# Replacements in a nanobody against an archaeal EFTu-like domain

The starting design was a nanobody (VHH) with no reliably predicted position on its target, a translation elongation factor EFTu-like domain-containing protein from unclassified Archaea. All structures were computed, and each outcome reflects how a prediction rated the interface, not a measurement.

Target sequence, possibly one domain of the protein: MGEFLIQSPFADGDEMVLQGIVQSGTVYIGTRLKLIGVEAAVISIEQFNKKISSASQGMNVGLRIKRVKDAEHLSDKIVEF

Starting nanobody: QVQLQESGGGLVQPGGSLRLSCAASGSISSFNSLGWYRQDPGKGRELVALILKRGKTVYAGSVKGRFTISRDNAKNTVYLEMSSLKPEDTAVYYCNAILISGPSGSEQFWGQGTQVTVSS

Predicted complex (target, then binder):
């Protein structure tokens, strides 16, 4: 069980990037985030314009997912994975 | 380019208190997060505390209830009030600011670090 703090969501066509900080656990490609009312799988993890395979506690990363509606309501939310 | 400068570190006995300050060379009101990380020699930096743009605070479990992060936007300064200090809190403490401008357009700013040593 892990937690991710979403700081800023960014739309990118039919996908979006959730910029934020891993609070606990480790996020991998394919990890499912438990967003409000929906789950979303992590398509890719980006840090400093590079794709990485995982992100652990304390790392600031962008998590790419399929776009969800009302994404601006995710700012400052902690979501479980 | 914003520059961050820490102060307030030093030597303190177990159970003691310290206040760290981080002065920014420019406005801090637009940063998505401001915070403190700490680092032991040979290890990565670990999160200590964050304060988000809208005021939400986040703490590492090991410091929750003992440390308090705050900011003064008028003085462009972030603070870490540390109390009930333990030897395991010994580390170099770094101020951090994150500005997020796009899906790949984030910037990090780090201070130079300030040493906190807790020993009897």

Numbering runs sequentially along each chain, not by an antibody scheme. CDR1, CDR2 and CDR3 are the nanobody's variable loops.

## Trial 1: G102→Y

Tyrosine replaced G102 in CDR3, whose contacts were unknown. The variant was predicted to bind worse and was dropped. It also lacked a settled position, leaving the decline unexplained.

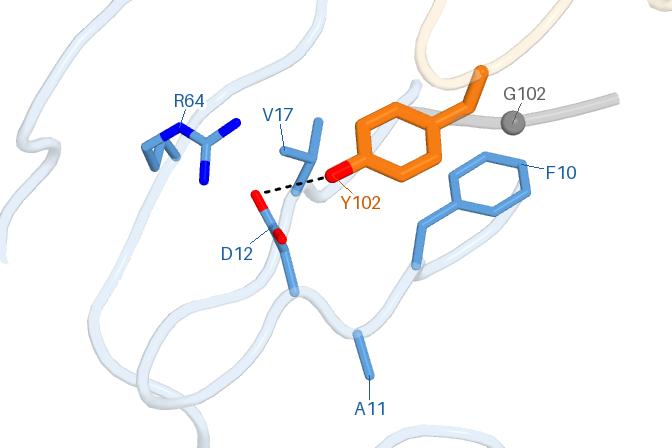
G102→Y near target F10, A11, D12, V17 and R64, with the old side chain gray, the new one orange and target residues blue. Throughout, dashed lines are the polar contacts of just the one model drawn; the text follows the consensus of the predictions, so the two can differ.

## Trial 2: G102→E

The same glycine became a negatively charged glutamate. This design came out behind the start in the prediction, still without a dependable placement. Two such different side chains faring poorly suggested that glycine's smallness or flexibility mattered here.

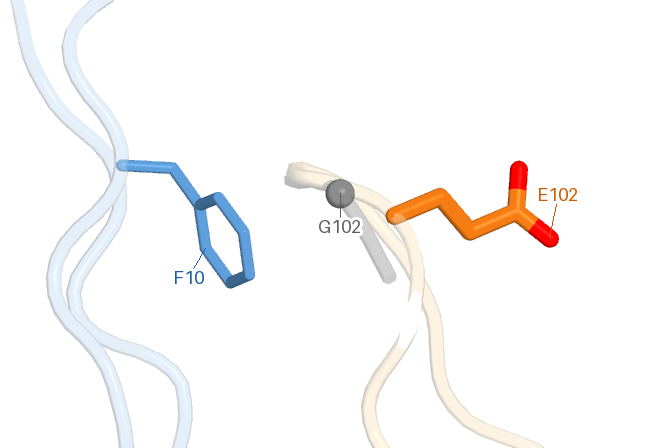
G102→E beside target F10.

## Trial 3: S101→T

Threonine added a methyl group to S101 in CDR3, which had no assignable partners. Predicted binding was about the same, the placement remained uncertain, and serine stayed.

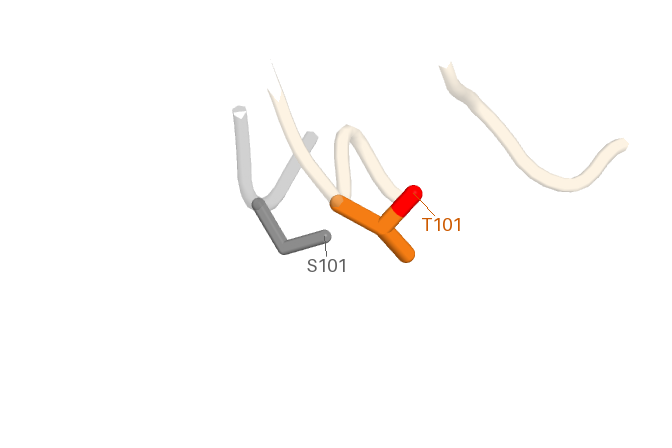
S101→T, with no target residue near enough to draw.

## Trial 4: S33→T

The same replacement was made at S33 in CDR1, whose contacts were likewise unknown. The variant came out level with the start in the prediction. T33 hydrogen-bonded to target Q7 and N60, but brought no evident advantage and was not kept.

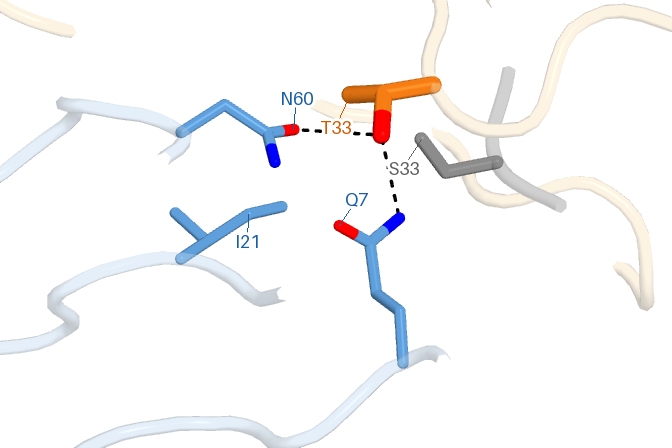
S33→T with target Q7, I21 and N60.

## Trial 5: L50→R

In CDR2, arginine replaced L50, which had no established contacts. The result was a better predicted binder and became the working design. The nanobody now had a defined position, with R50 against target I21. Arginine's hydrocarbon stem can cover a nonpolar residue while its charged tip stays in water, though this contact alone did not explain its advantage over leucine.

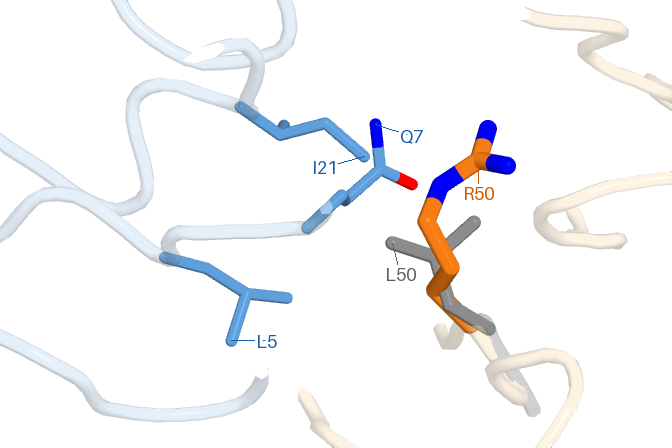
L50→R with target L5, Q7 and I21.

## Trial 6: R54→H, V58→T and G102→T

In CDR2, R54 formed a salt bridge with target D76, and V58 rested on target L5 and Q23; G102 grazed target F10 and Q19. With all three replaced, the design was predicted to bind far worse and could no longer be placed reliably. Losing the charge pair, making position 58 polar or restricting the glycine's loop could each have contributed.

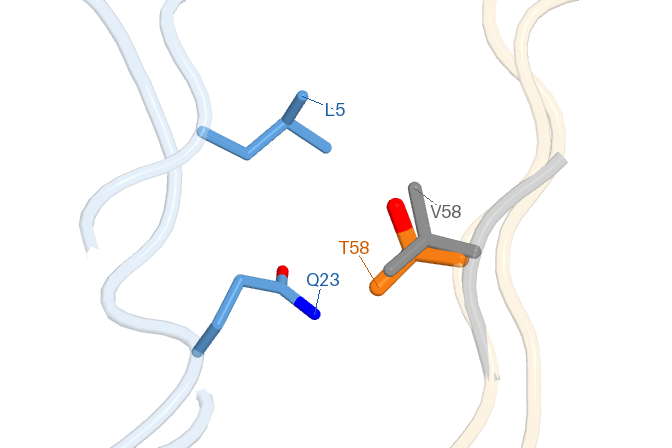
V58→T near target L5 and Q23, with the variant laid onto the earlier design's pose.

## Trial 7: E107→L

Leucine replaced E107, a CDR3 residue with no persistent target contact. The variant came out ahead in the prediction and was carried forward. L107 had no steady partner either, but framework L47 gained a backbone hydrogen bond to target Q57 and contact with G58. Binder S104 bonded to the backbone of target N49, while binder P103 lost its backbone bond to target Q19. The benefit was probably indirect, through a shift in how the nanobody sat.

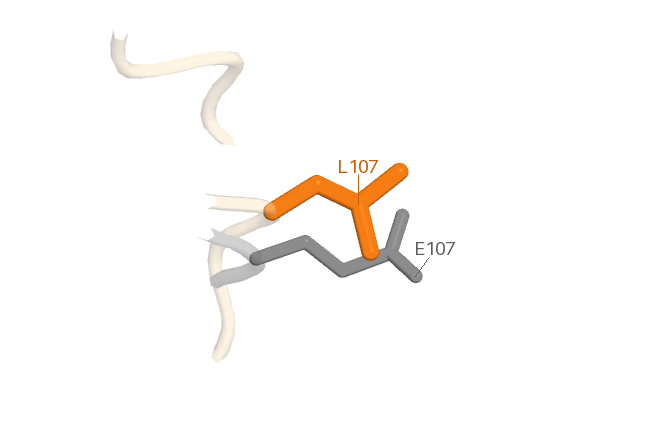
E107→L, with no target residue close enough to show.

## Trial 8: I98→F and S106→N

Two CDR3 residues changed: I98, which lay against target I21 and N60, and S106, which hydrogen-bonded to that same N60. The pair made a much poorer predicted binder, with no trustworthy placement. The larger side chains may have crowded this patch, but their effects were not separated.

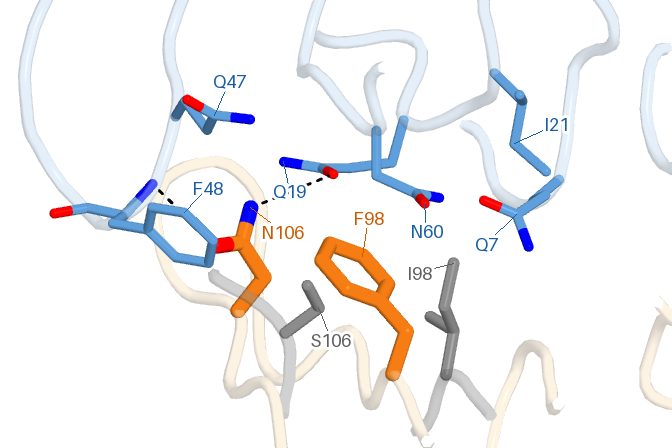
I98→F and S106→N among target Q7, Q19, I21, Q47, F48 and N60.

## Trial 9: P103→R and Q108→E

In CDR3, P103 sat on target F10 and V17, while Q108 only brushed target F48 and N60. With arginine and glutamate in their places, the nanobody was predicted to bind better and became the working design.

R103 kept proline's contacts and added a salt bridge to target D12, a hydrogen bond to the backbone of A11, and a bond from its own backbone to Q19. E108 hydrogen-bonded to target N60. Binder G102 gained a backbone bond to target Q19 and binder L107 met target F48, although binder S104 lost target E46 and N49. The new polar contacts plausibly outweighed those losses, but neither replacement could be credited alone.

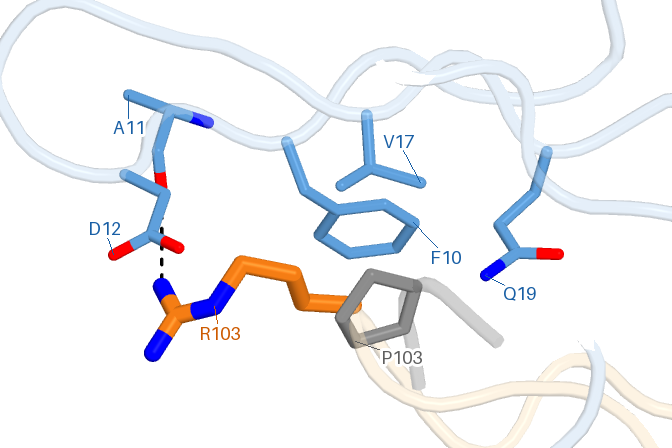
P103→R with target F10, A11, D12, V17 and Q19.

## Trial 10: Y59→S, I98→Q and S106→L

Y59 in CDR2 had no lasting contact, I98 covered target I21 and N60, and S106 bonded to target N60. Replacing all three put the design far behind in the prediction and left its position uncertain. Placing a polar group against target I21, or removing the serine hydroxyl, were possible causes.

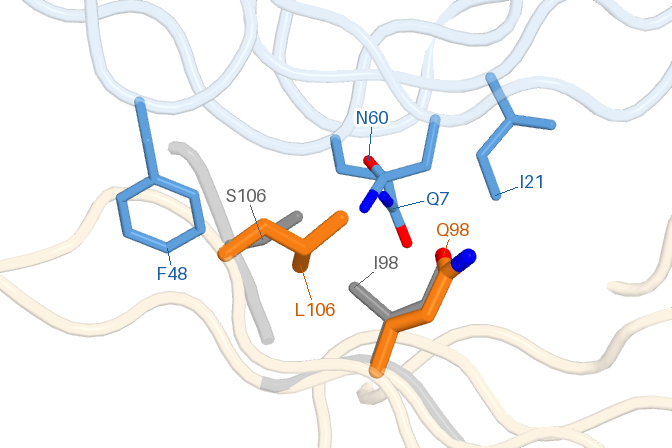
I98→Q and S106→L overlaid on the earlier design's pose, near target Q7, I21, F48 and N60.

## Trial 11: R50→L and G105→D

R50, lying on target I21, reverted to leucine, and aspartate replaced G105 in CDR3, which lightly touched target Q19 and F48. This was a poorer predicted binder. L50 still met target I21, and D105 found no steady partner. Binder G102 lost its bond to target Q19, while binder S104 and L107 lost their backbone bond and packing, respectively, with target F48. Both the reversal of an earlier gain and a disturbed CDR3 may have counted.

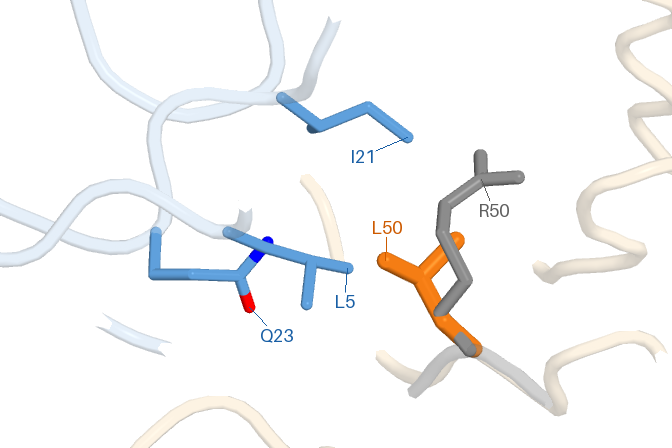
R50→L with target L5, I21 and Q23.

## Trial 12: G102→L and G105→E

Two glycines received side chains: G102, whose backbone bonded to target Q19, and G105, at the edge of target Q19 and F48. The prediction put this variant far behind the working design, with no settled placement. Glycine permits backbone angles that other residues disfavor, and the loop may have needed them.

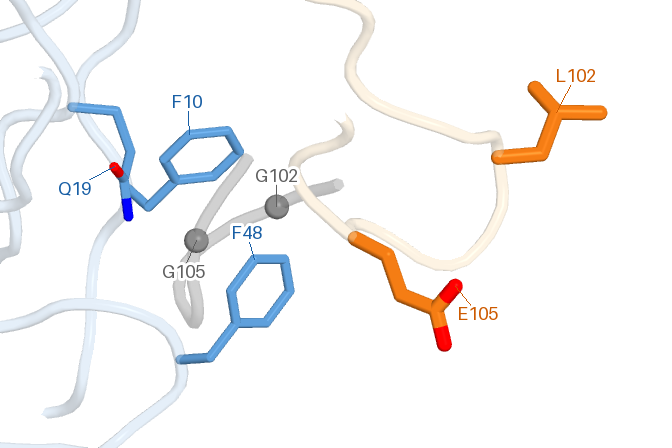
G102→L and G105→E laid onto the earlier design's pose, beside target F10, Q19 and F48.

## Trial 13: G105→Y

G105, with its faint contact to target Q19 and F48, was changed alone to tyrosine. The design was predicted to bind far worse. Y105 merely grazed target Q19, binder G102 lost its bond to that residue, and binder L107 and E108 stopped packing against target F48 and N60, respectively. The glycine therefore seemed to matter by shaping the loop for its neighbors.

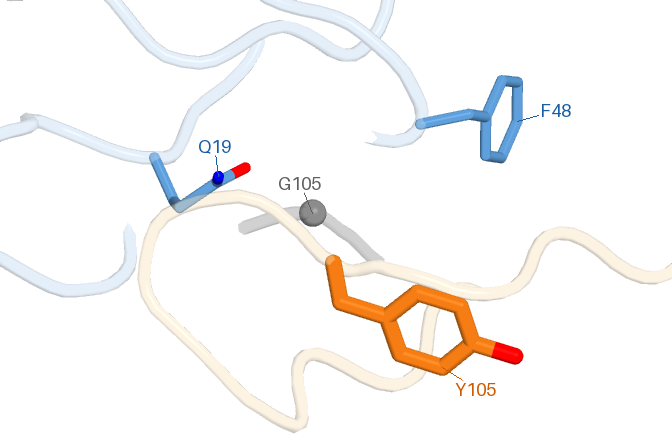
G105→Y with target Q19 and F48.

## Trial 14: N32→D, T57→E and S101→Q

N32 in CDR1 skimmed target Q7 and S8, T57 in CDR2 had no stable contact, and S101 leaned on target F48. Together the replacements gave a better predicted binder, and all were kept. D32 still skimmed target Q7, E57 remained free, and Q101 stayed on target F48. Binder L52 gained contact with target Q7, while binder S106 lost its bond to target N60. These changes did not clearly explain the gain.

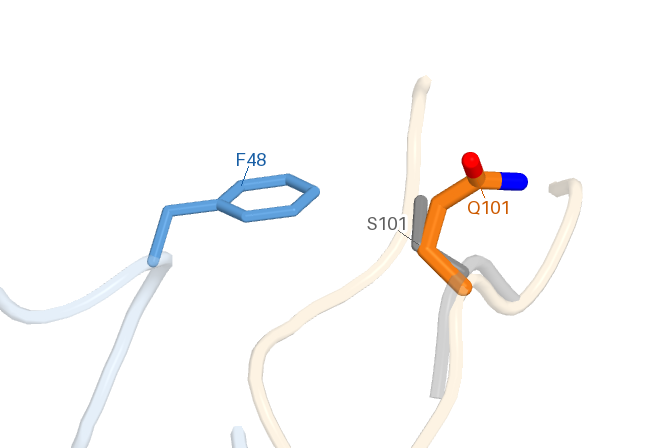
S101→Q beside target F48.

## Trial 15: I100→V and G105→T

Valine shortened I100, a CDR3 residue nestled against target Q7, F10 and Q19, while threonine replaced G105 near target Q19 and F48. The variant fell far behind in the prediction and had no reliable position. Losing the glycine was a likely cause given trial 13, though reduced packing at position 100 may have added to it.

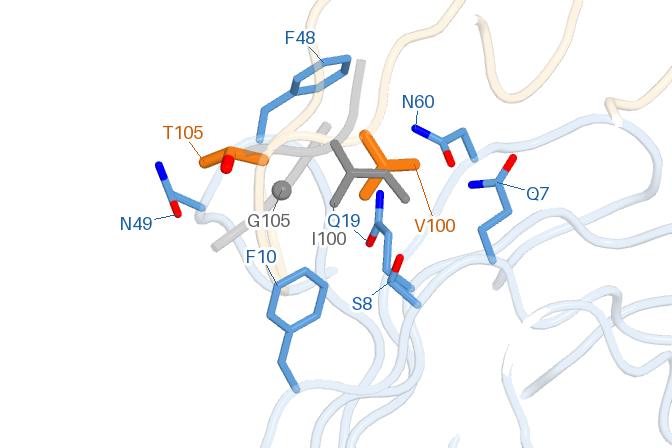
I100→V and G105→T among target Q7, S8, F10, Q19, F48, N49 and N60.

## Trial 16: R50→Y, Y59→H and L107→Y

R50 contacted target I21, the backbone of Y59 now bonded to target Q23, and L107 lay on target F48. The triple replacement was a far poorer predicted binder. Both new tyrosines kept the old partners, but H59 had none. Binder L47 lost target Q57 and G58, and binder L52 lost target Q7, although binder S104 and S106 gained bonds to target N49 and N60. The rings may have pushed the framework and CDR2 out of place, but no replacement was isolated.

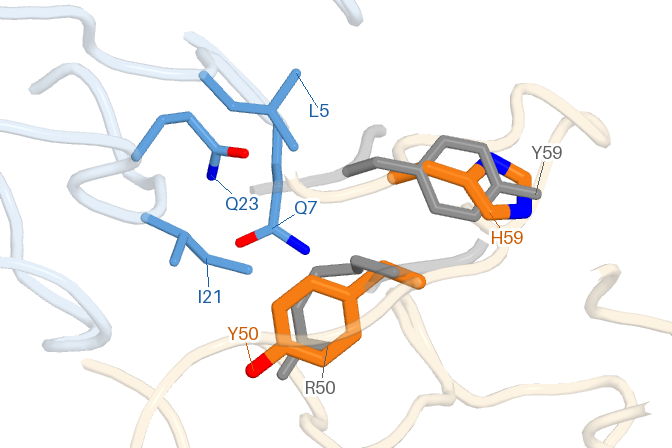
R50→Y and Y59→H with target L5, Q7, I21 and Q23.

## Trial 17: R103→Y

Tyrosine replaced R103, which covered target F10, D12 and V17, paired with the charge of D12, and bonded to A11 and Q19. Predicted binding was essentially unchanged, so arginine stayed. Y103 kept the packing and the backbone bond to target Q19 without the salt bridge or the A11 bond, suggesting that those two were dispensable.

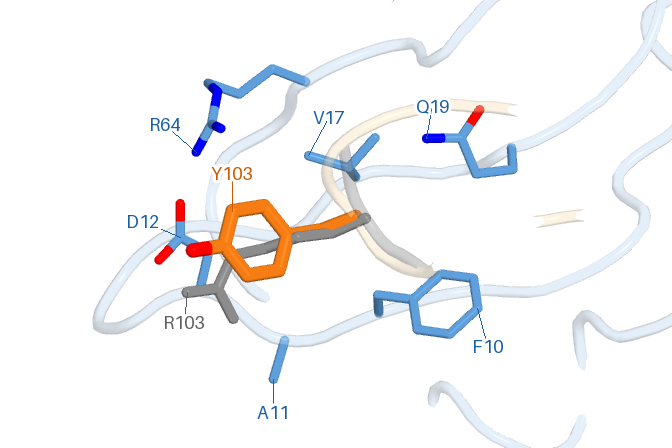
R103→Y with target F10, A11, D12, V17, Q19 and R64.

## The final design and what the target favors

The best design came from trial 14 and carried N32→D, L50→R, T57→E, S101→Q, P103→R, E107→L and Q108→E. It was predicted to bind far better than the start, with a confidently modelled interface.

Final nanobody: QVQLQESGGGLVQPGGSLRLSCAASGSISSFDSLGWYRQDPGKGRELVARILKRGKEVYAGSVKGRFTISRDNAKNTVYLEMSSLKPEDTAVYYCNAILIQGRSGSLEFWGQGTQVTVSS

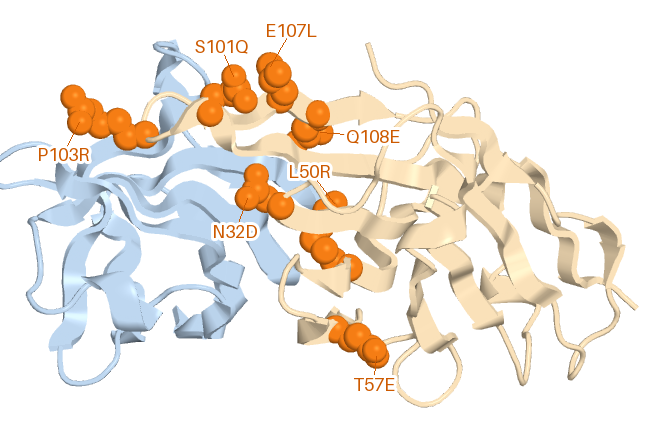
The final complex, with the target pale blue, the binder pale orange and side chains that differ from the start as orange spheres.

The predictions favored broad coverage of the target's strands. Nonpolar binder residues L52, V58, I98 and I100 lay across a surface including target L5, F10, I21 and I78, and arginine was preferred to leucine at binder position 50. Polar contacts joined binder S33 to target Q7, R54 to D76, and E108 to N60, while framework Y37 and L47 held target G58 and Q57.

In CDR3, the predictions favored a large side chain at 103, either arginine or tyrosine, over target F10 and V17, with backbone bonds to target Q19. They preferred leucine to glutamate at 107, which ended up with Q101 against target F48. They argued most clearly against replacing the glycines at 102 and 105. Changes to binder R54, V58, Y59, I98, I100 and S106 also warrant caution, although these fared poorly in combinations and were never tested alone.